# Side-chain swaps in a minibinder for an IS200/IS605 family transposase

Our target is a bacterial IS200/IS605 family transposase: MDENTHDWRTGRHVVYELHAHIVFVTKYRRKVMTPRVAKLLEETFGEVCERFECELEEFETDKDHAHLLVAYPPKTQLSTLVMSLKTNSSKRVREQDWPEVRQALRGDHFWSPSYCIVSCGGAPLEIVREYIRDQQKPNRKYRRKTNE

We start from this 69-residue minibinder: QIERYDFDDDTIFVFYNPNGNVFIMVIDKKDDDAKAFKDAILRIFKNSPSLSGLFSAEEFEEFEKFLFQ

The two are predicted to dock like this:
Amino acid sequence: MDENTHDWRTGRHVVYELHAHIVFVTKYRRKVMTPRVAKLLEETFGEVCERFECELEEFETDKDHAHLLVAYPPKTQLSTLVMSLKTNSSKRVREQDWPEVRQALRGDHFWSPSYCIVSCGGAPLEIVREYIRDQQKPNRKYRRKTNE
Amino acid sequence: QIERYDFDDDTIFVFYNPNGNVFIMVIDKKDDDAKAFKDAILRIFKNSPSLSGLFSAEEFEEFEKFLFQ
């Protein structure tokens, strides 16, 4: 390759490439992942990732879940990206008013409100800090447990 | 290392290994979907080579026990 050898996702001089696996599950594990739903999800996720200066590297679906592999710079607030991915994709799919989606969901939300992220590449503390910062409300209580 | 943070509306599980991989699961405490979600995630991880390879079988087994306390 005769071009720049950097493949990184930051706006600074640091050369990092981080990857996150993001898994969404449909509400109640409803089997709504038809080919046209999956295609629209992929298009929507790609557009959202692009707006966040991220890259959707892999996309897989099965009946009741979507699995994304996203390349992101260390500065990315993953919790915000996840919320945007869920909100935009749910909205676009429901706007189609496709019978298989309408009948399967029966008025419920498209996605489970729960989700999972697996981040690779050494930024685990920032991910935890991000979620804690989002929960910064006066007098908000929480308990912390470990496996020790 | 495995951590659980219980907030009013959700629980956040953090599972971190020495390789620098971090697993975060955000569970809505008020939704009756939470058990189905947990079950789905465990199945997905066991059946996905790209995910199952990030943690050893022993590490994931310990996390699974912690998740269902």
């Amino acid at each position: 390759m005769d071009e720049n050898t950097h493949d990184w996702r930051t706006g600074r001089h640091v050369v990092y490439e981080l990857h996150a696996h993001i898994v969404f599950v449909t509400k109640y594990r409803r089997k709504v992942m038809t080919p046209r739903v999956a295609k629209l999800l992929e298009e929507t996720f790609g557009e959202v990732c692009e707006r966040f200066e991220c890259e959707l590297e892999e996309f897989e679906t099965d009946k009741d879940h979507a699995h994304l592999l996203v390349a992101y710079p260390p500065k990315t607030q993953l919790s915000t990206l996840v919320m945007s991915l869920k909100t935009n994709s749910s909205k676009r799919v429901r706007e189609q008013d496709w019978p298989e989606v309408r009948q399967a969901l029966r008025g419920d939300h498209f996605w489970s409100p729960s989700y999972c992220i697996v981040s690779c590449g050494g930024a685990p503390l920032e991910i935890v800090r991000e979620y804690i910062r989002d929960q910064q409300k006066p007098n908000r209580k929480y308990r912390r447990k470990t496996n020790e | 290392q495995i951590e659980r943070y219980d907030f009013d509306d959700d629980t956040i599980f953090v599972f971190y290994n020495p390789n620098g991989n971090v697993f975060i699961m955000v569970i809505d405490k008020k939704d009756d979907d939470a058990k189905a979600f947990k079950d789905a995630i465990l199945r997905i991880f066991k059946n996905s080579p790209s995910l199952s390879g990030l943690f050893s079988a022993e590490e994931f087994e310990e996390f699974e026990k912690f998740l269902f306390q």

Every structure here, and every gain, loss or tie in binding, is a computed estimate rather than a measurement.

## The binder's helices

We begin with Ile44Asn. Ile44, in the binder's first helix, rests against target His65. For this variant, predicted affinity falls relative to the starting design. Asparagine only grazes His65, so this spot probably prefers a greasy side chain to a small amide.

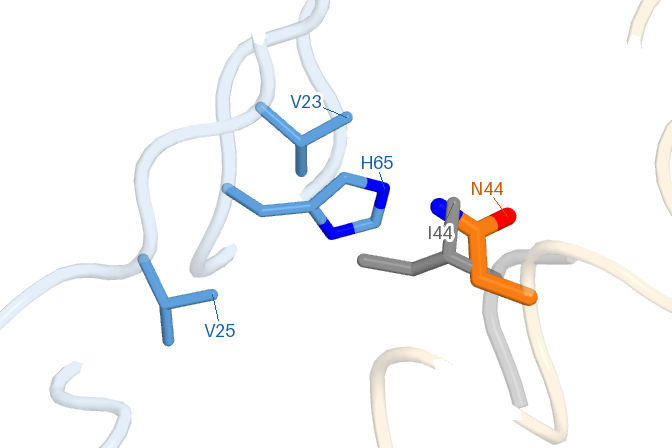
Ile44Asn near target Val23, Val25 and His65, with the old side chain in gray, the new one in orange and the target's residues in blue. Each close-up shows one of several predicted models, with close polar atoms joined by dashes; the description keeps to bonds found in a majority of the models.

Now take Leu51Asn, in the second helix, where leucine lies against target His21 and His67. Compared with the start, the swap produces looser predicted binding. Asparagine keeps no lasting hold on the target. It is close to leucine in size, but likely too polar to replace it against those rings.

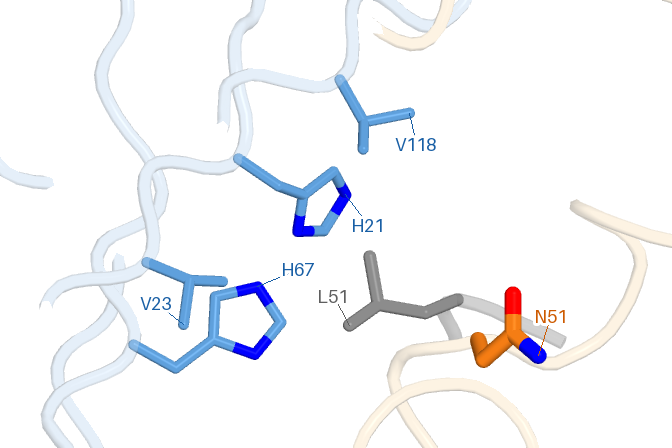
Leu51Asn with target His21, Val23, His67 and Val118.

Glu62Tyr replaces a third-helix residue that hydrogen-bonds to target Asn147. The model suggests that this leaves affinity lower than before. Tyrosine makes that bond too, and although binder Ile2 lets go of Asn147, the contacts offer no clear explanation.

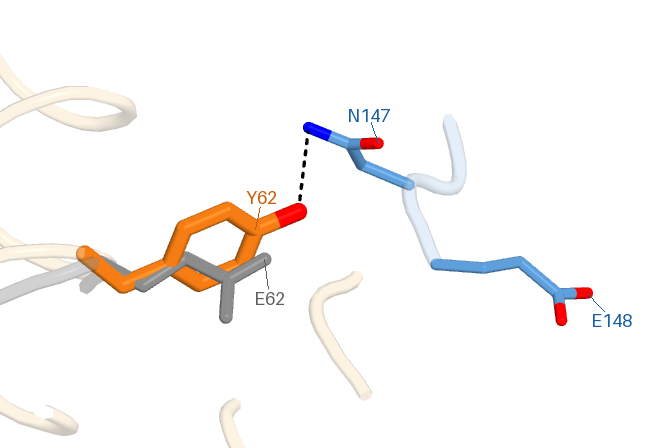
Glu62Tyr beside target Asn147 and Glu148.

## The paired strands and their surroundings

This design combines Asn21Phe, Phe23Gly and Phe37Glu. In the binder's third strand, Asn21 brushes target Ser119 and Cys120, while Phe23 covers target Cys116 and Val118. Phe37, in the first helix, sits on target Val25, Ser114 and Tyr115.

Engineered into the starting design, the swaps are predicted to loosen binding sharply. Phe21 finds target Ser119, Ala123 and Val128, but Gly23 hardly reaches the target, and Glu37 hydrogen-bonds to target Ser112 and Ser114 while leaving Val25 and Tyr115. Removing both original rings plausibly costs much nonpolar packing, though we cannot apportion the blame.

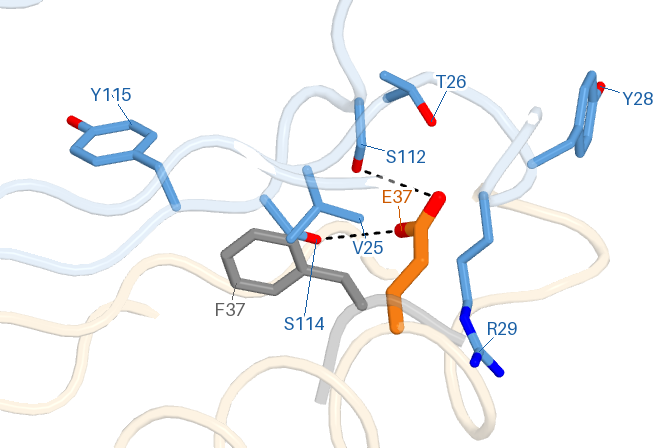
Phe37Glu among target Val25, Arg29, Ser112, Ser114 and Tyr115.

Phe7His changes a first-strand residue that touches target Gln135, Arg140 and Tyr142. With it, the binder likely ranks alongside the start. Histidine keeps only Gln135, which suggests the ring's other contacts add little. We keep phenylalanine.

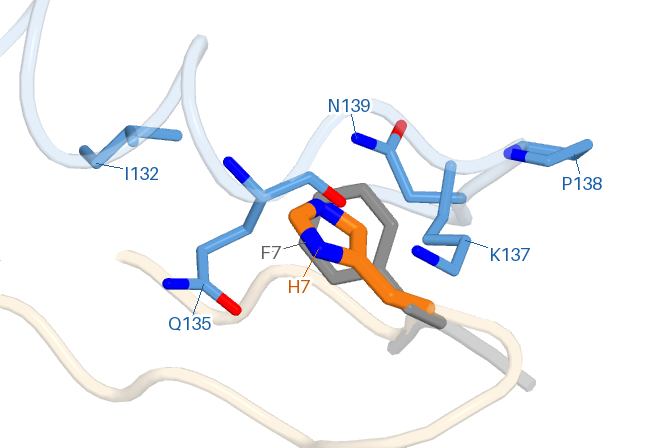
Phe7His near target Ile132, Gln135 and Lys137, with the old binder laid onto the new pose.

## The binder's loops and strand ends

Asp33, in the loop before the first helix, touches target Lys27 and Tyr28 and hydrogen-bonds to the Tyr28 backbone. Carrying Asp33Phe, the binder is essentially unchanged in predicted binding. The ring settles against target Tyr28 and Arg29, perhaps making up in packing for the lost polar contacts. Aspartate stays.

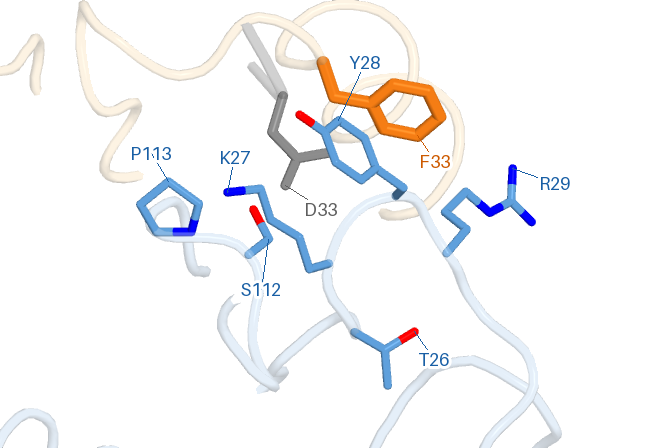
Asp33Phe with target Lys27, Tyr28 and Arg29.

Gly20Asn adds a side chain at the start of the third strand, where glycine skims target Ser119, Gly121, Gly122 and Pro124. For this variant, computed affinity stays level. Asparagine makes similarly glancing contact, so there seems to be room for it but nothing to grip, and we leave it behind.

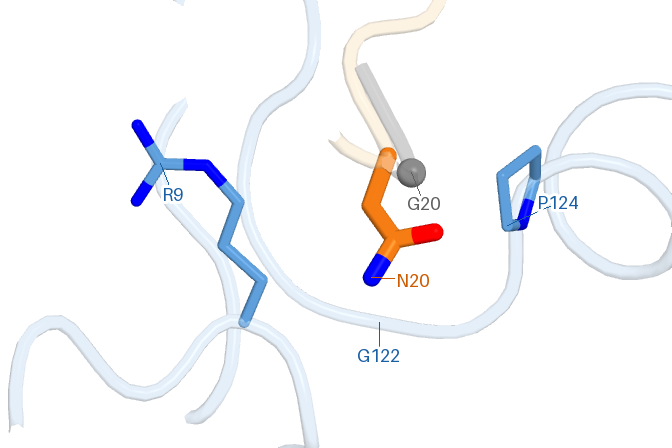
Gly20Asn near target Gly122 and Pro124.

Asp8Pro alters the loop after the first strand, where aspartate has only faint contact with target Arg140 and Lys141. Compared with the start, it produces tighter predicted binding, and this becomes the best design so far.

Proline itself just brushes target Gln136, but the neighboring strand changes partners. Binder Ile2 leaves target Asn147 to pair its backbone with Arg144, and binder Arg4 pairs with target Tyr142. Proline restricts the backbone, so it may help by shaping the turn. The designs that follow all carry it.

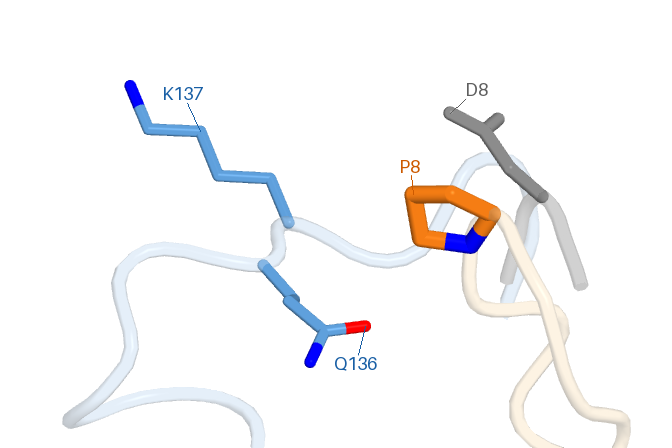
Asp8Pro near target Gln136 and Lys137, with the old binder laid onto the new pose.

Next door is Phe7Leu. Binder Phe7 now lies on target Tyr131, Ile132 and Pro138. The model suggests that the swap leaves affinity about where it was. Leucine retains Tyr131 and Ile132, and binder Asp9 and Asp10 gain hydrogen bonds to target Gln135. As with histidine, the position looks tolerant, and Phe7 remains.

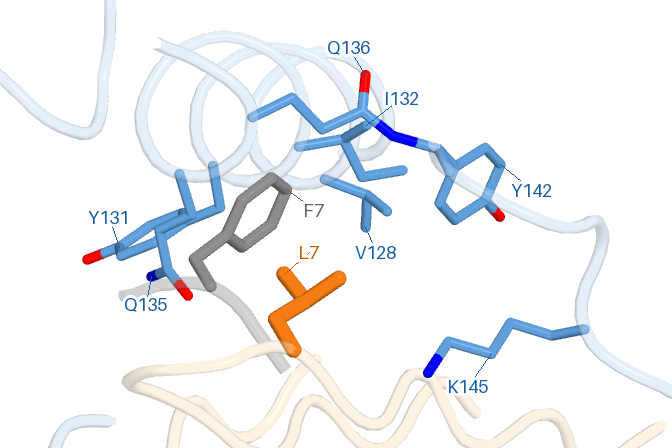
Phe7Leu with target Val128, Tyr131, Ile132 and Gln135.

## The target's tail and its Arg29 loop

Here we have Arg4Lys, Phe37Met and Glu62Lys together. Binder Arg4 pairs with and leans on target Tyr142, Phe37 covers target Val25, Ser114 and Tyr115, and Glu62 now forms a salt bridge with target Arg144.

Engineered into the best design so far, these swaps loosen modelled binding. Neither lysine holds on to the target, and methionine keeps Val25 and Ser114 but misses Tyr115. Reversing the charge opposite Arg144 and losing the ring are both plausible causes.

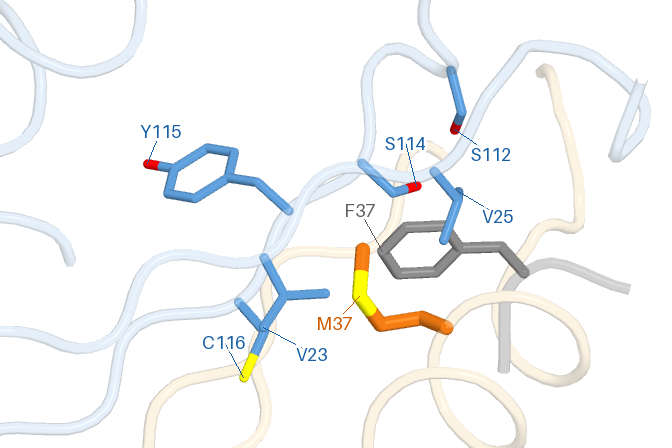
Phe37Met with target Val25, Ser114, Tyr115 and Cys116.

Asp39Leu changes a first-helix residue that is only just within reach of target Arg29. With it, the binder likely ranks alongside the best design so far. Leucine finds no stable partner, so this position probably lies outside the working interface. We do not adopt it.

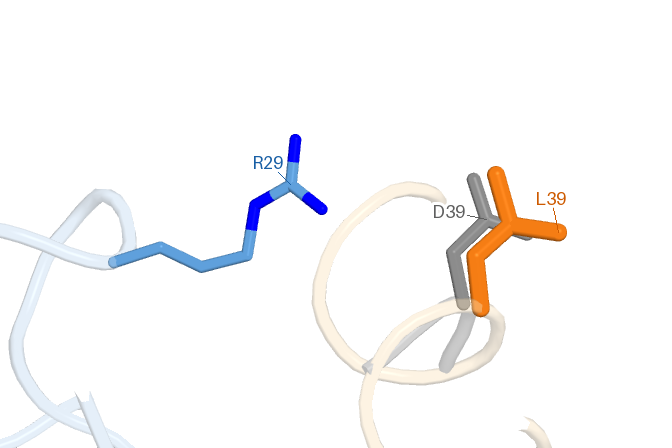
Asp39Leu and target Arg29.

Another design joins Arg4Lys, Ala36Tyr and Ser48Ala. Binder Arg4 sits at target Tyr142, Ala36 in the first helix touches target Arg29, and loop residue Ser48 grazes target His67. Carrying all three, the binder is about unchanged in predicted binding, so none is kept.

Lys4 only skims target Lys141, Tyr36 reaches target Tyr28 as well as Arg29, and Ala48 is out of contact. Lysine at position 4 therefore seems tolerable, unless the tyrosine masks a cost.

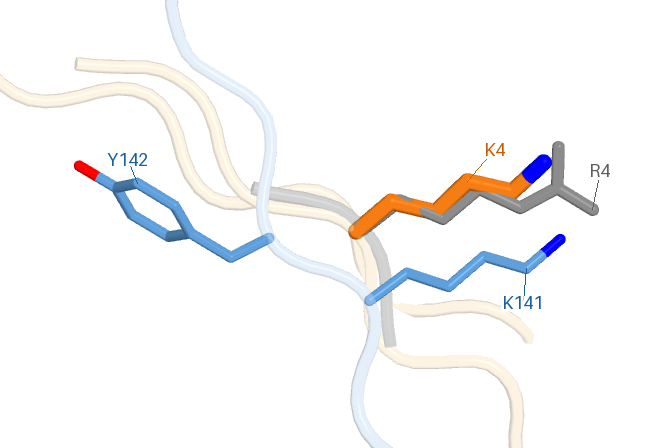
Arg4Lys beside target Lys141 and Tyr142.

## The face of the target's sheet

Phe37Arg is a single swap of the binder ring that covers target Val25, Ser114 and Tyr115. Predicted affinity falls steeply relative to the best design so far. Arginine hydrogen-bonds to target Ser112 and touches Ser114, but abandons Val25 and Tyr115, much as glutamate did. A polar bond seems a poor substitute for covering this patch.

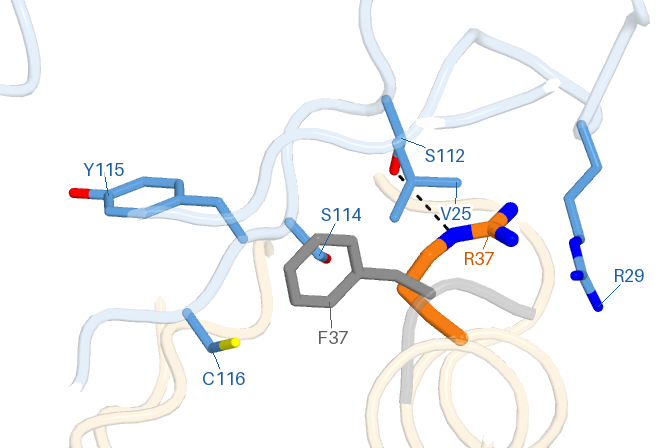
Phe37Arg among target Val25, Ser112, Ser114 and Tyr115.

Phe23Asp replaces the binder ring lying on target Cys116 and Val118. Compared with the best design so far, it produces far looser predicted binding. Aspartate keeps only Val118, and binder Ile41 also loses Cys116. The likely trouble is lost packing, compounded by a charge pressed against a nonpolar surface.

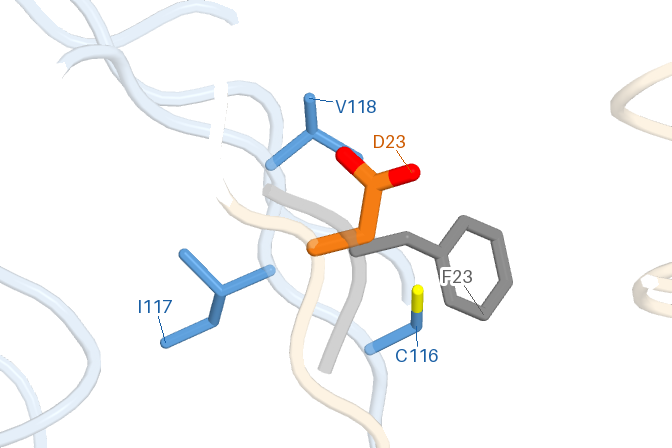
Phe23Asp over target Cys116, Ile117 and Val118.

Now consider Val22Leu, Glu62Gln and Gln69Glu. Binder Val22 pairs its backbone with target Ser119 and touches Gly121 and Leu125. Binder Glu62 has its salt bridge to target Arg144, which the terminal Gln69 merely brushes. The model suggests that the combination leaves affinity lower than before.

Leu22 keeps the backbone pairing but shifts to target Val128, and Glu69 takes over the salt bridge from position 62. Either the bulkier strand residue or the relocated charge could be responsible. Every design that replaces Glu62 has a poorer prediction, though only the tyrosine swap stands alone.

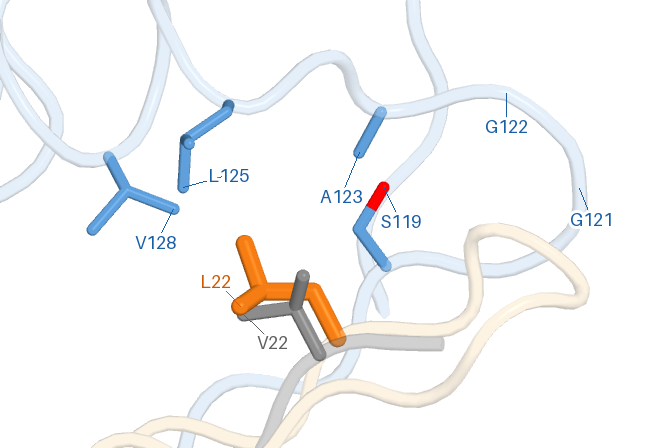
Val22Leu with target Ser119, Gly121, Leu125 and Val128.

Further along the third strand is Val26Ile. Valine meets target Tyr115 through both backbone and side chain. Engineered into the best design so far, the swap preserves predicted binding. Isoleucine, likewise branched and well suited to a strand, makes the same contacts. Valine stays in this round.

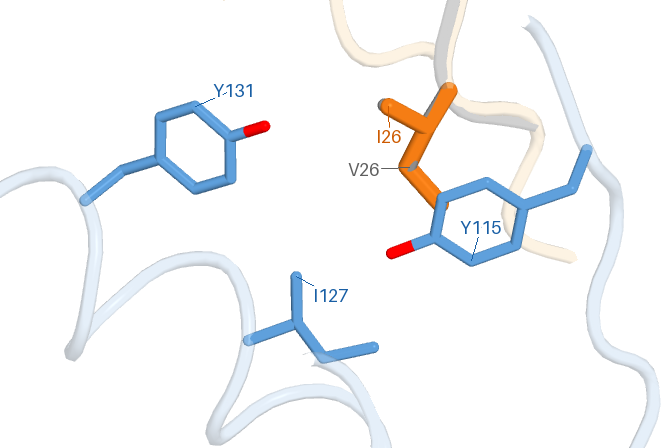
Val26Ile with target Tyr115, Ile127 and Tyr131.

We turn to Asp28Ala, Leu51His and Leu54Phe. Asp28, ending the third strand, touches target Pro113 and bonds through its backbone to Ser114. In the second helix, Leu51 rests on target His21, His67 and Val118, and Leu54 grazes Val118. With these swaps, the binder likely ranks below the best design so far.

The binder shifts on the target. Ala28 scarcely meets Ser114, His51 keeps only Val118, and Phe54 has no settled contact. Losing the target's histidines echoes Leu51Asn, but any of the swaps could contribute.

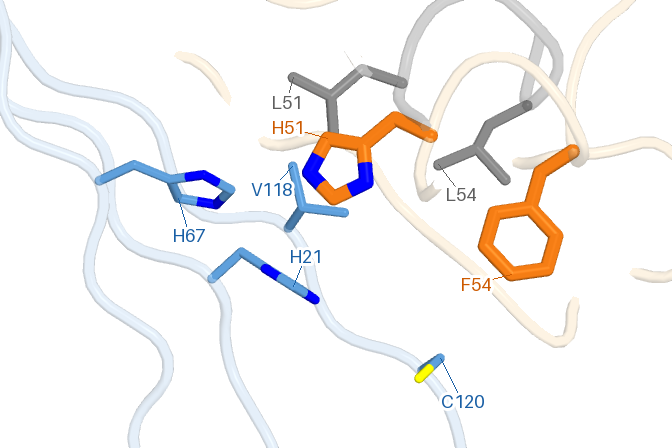
Leu51His and Leu54Phe with target His21, His67, Val118 and Cys120.

## The margins of the interface

This design combines Tyr16Arg, Val26Ile and Ala36Gly. Binder Tyr16, in the second strand, has no consistent target contact at this stage, while Val26 meets target Tyr115 and Ala36 touches target Arg29. Carrying these swaps, the binder is improved in predicted binding, and we keep all three.

Arg16 lies against target Leu125, and Ile26 keeps valine's contacts. The Gly36 backbone hydrogen-bonds to target Arg29, which also gains a salt bridge with binder Asp33 and no longer sits close to the like charge of binder Arg43. Perhaps removing a methyl group lets Arg29 settle. Since Val26Ile alone makes no predicted difference, the gain probably involves Arg16 or Gly36, but we cannot separate them.

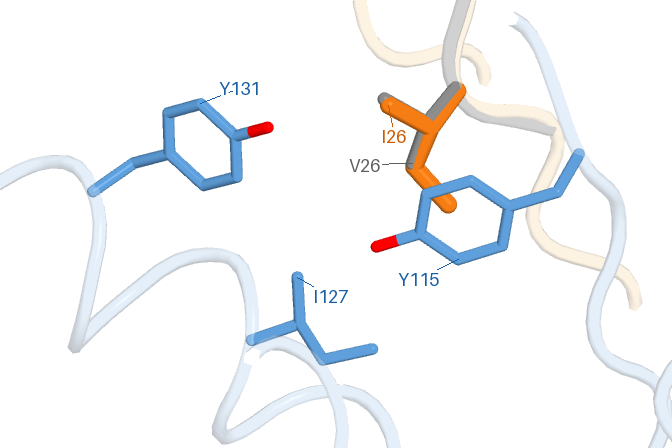
Val26Ile, as part of the combined design, with target Tyr115, Ile127 and Tyr131.

Phe60Leu changes a third-helix residue with no regular target contact. For this variant, predicted affinity stays level with the best design so far. Leucine stays clear of the target too, which probably explains the tie, and we retain phenylalanine.

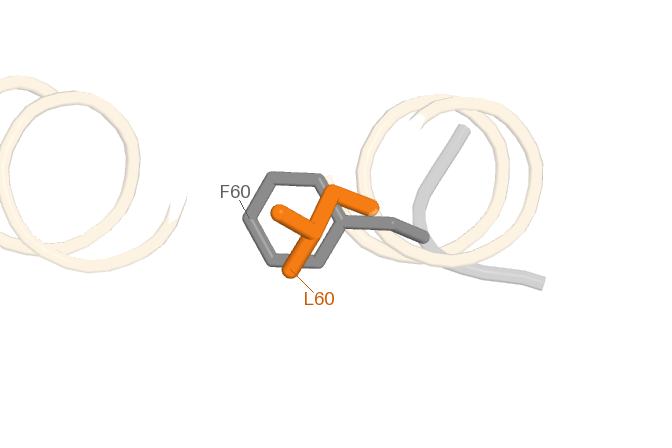
Phe60Leu, with no target residue close enough to be drawn.

## What this target wants

The best design overall carries Asp8Pro, Tyr16Arg, Val26Ile and Ala36Gly, and is predicted to bind better than the start.

Its sequence is: QIERYDFPDDTIFVFRNPNGNVFIMIIDKKDDDAKGFKDAILRIFKNSPSLSGLFSAEEFEEFEKFLFQ

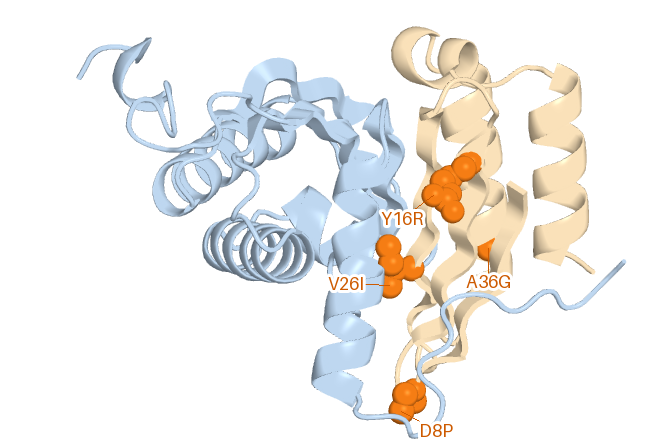
The whole final complex, with the target in pale blue, the binder in pale orange and the side chains that differ from the start as orange spheres.

The predictions favor a binder strand paired with the target's, through binder Val22, Ile24 and Ile26 opposite target Ser119, Ile117 and Tyr115. Beside it they favor large nonpolar rings, with binder Phe23 over target Cys116 and Val118, and binder Phe37 over target Val25 and Tyr115. They also prefer aliphatic side chains at binder positions 44 and 51, against target His65, His21 and His67.

Around that core, the predictions favor proline at binder position 8, retaining Glu62, and Arg16 and Gly36 as part of a combined change. Binder positions 7, 20, 33, 39 and 60 tolerate the swaps tried. What the predictions most disfavor is a charge at binder position 23 or 37, followed by a small polar side chain at 44 or 51.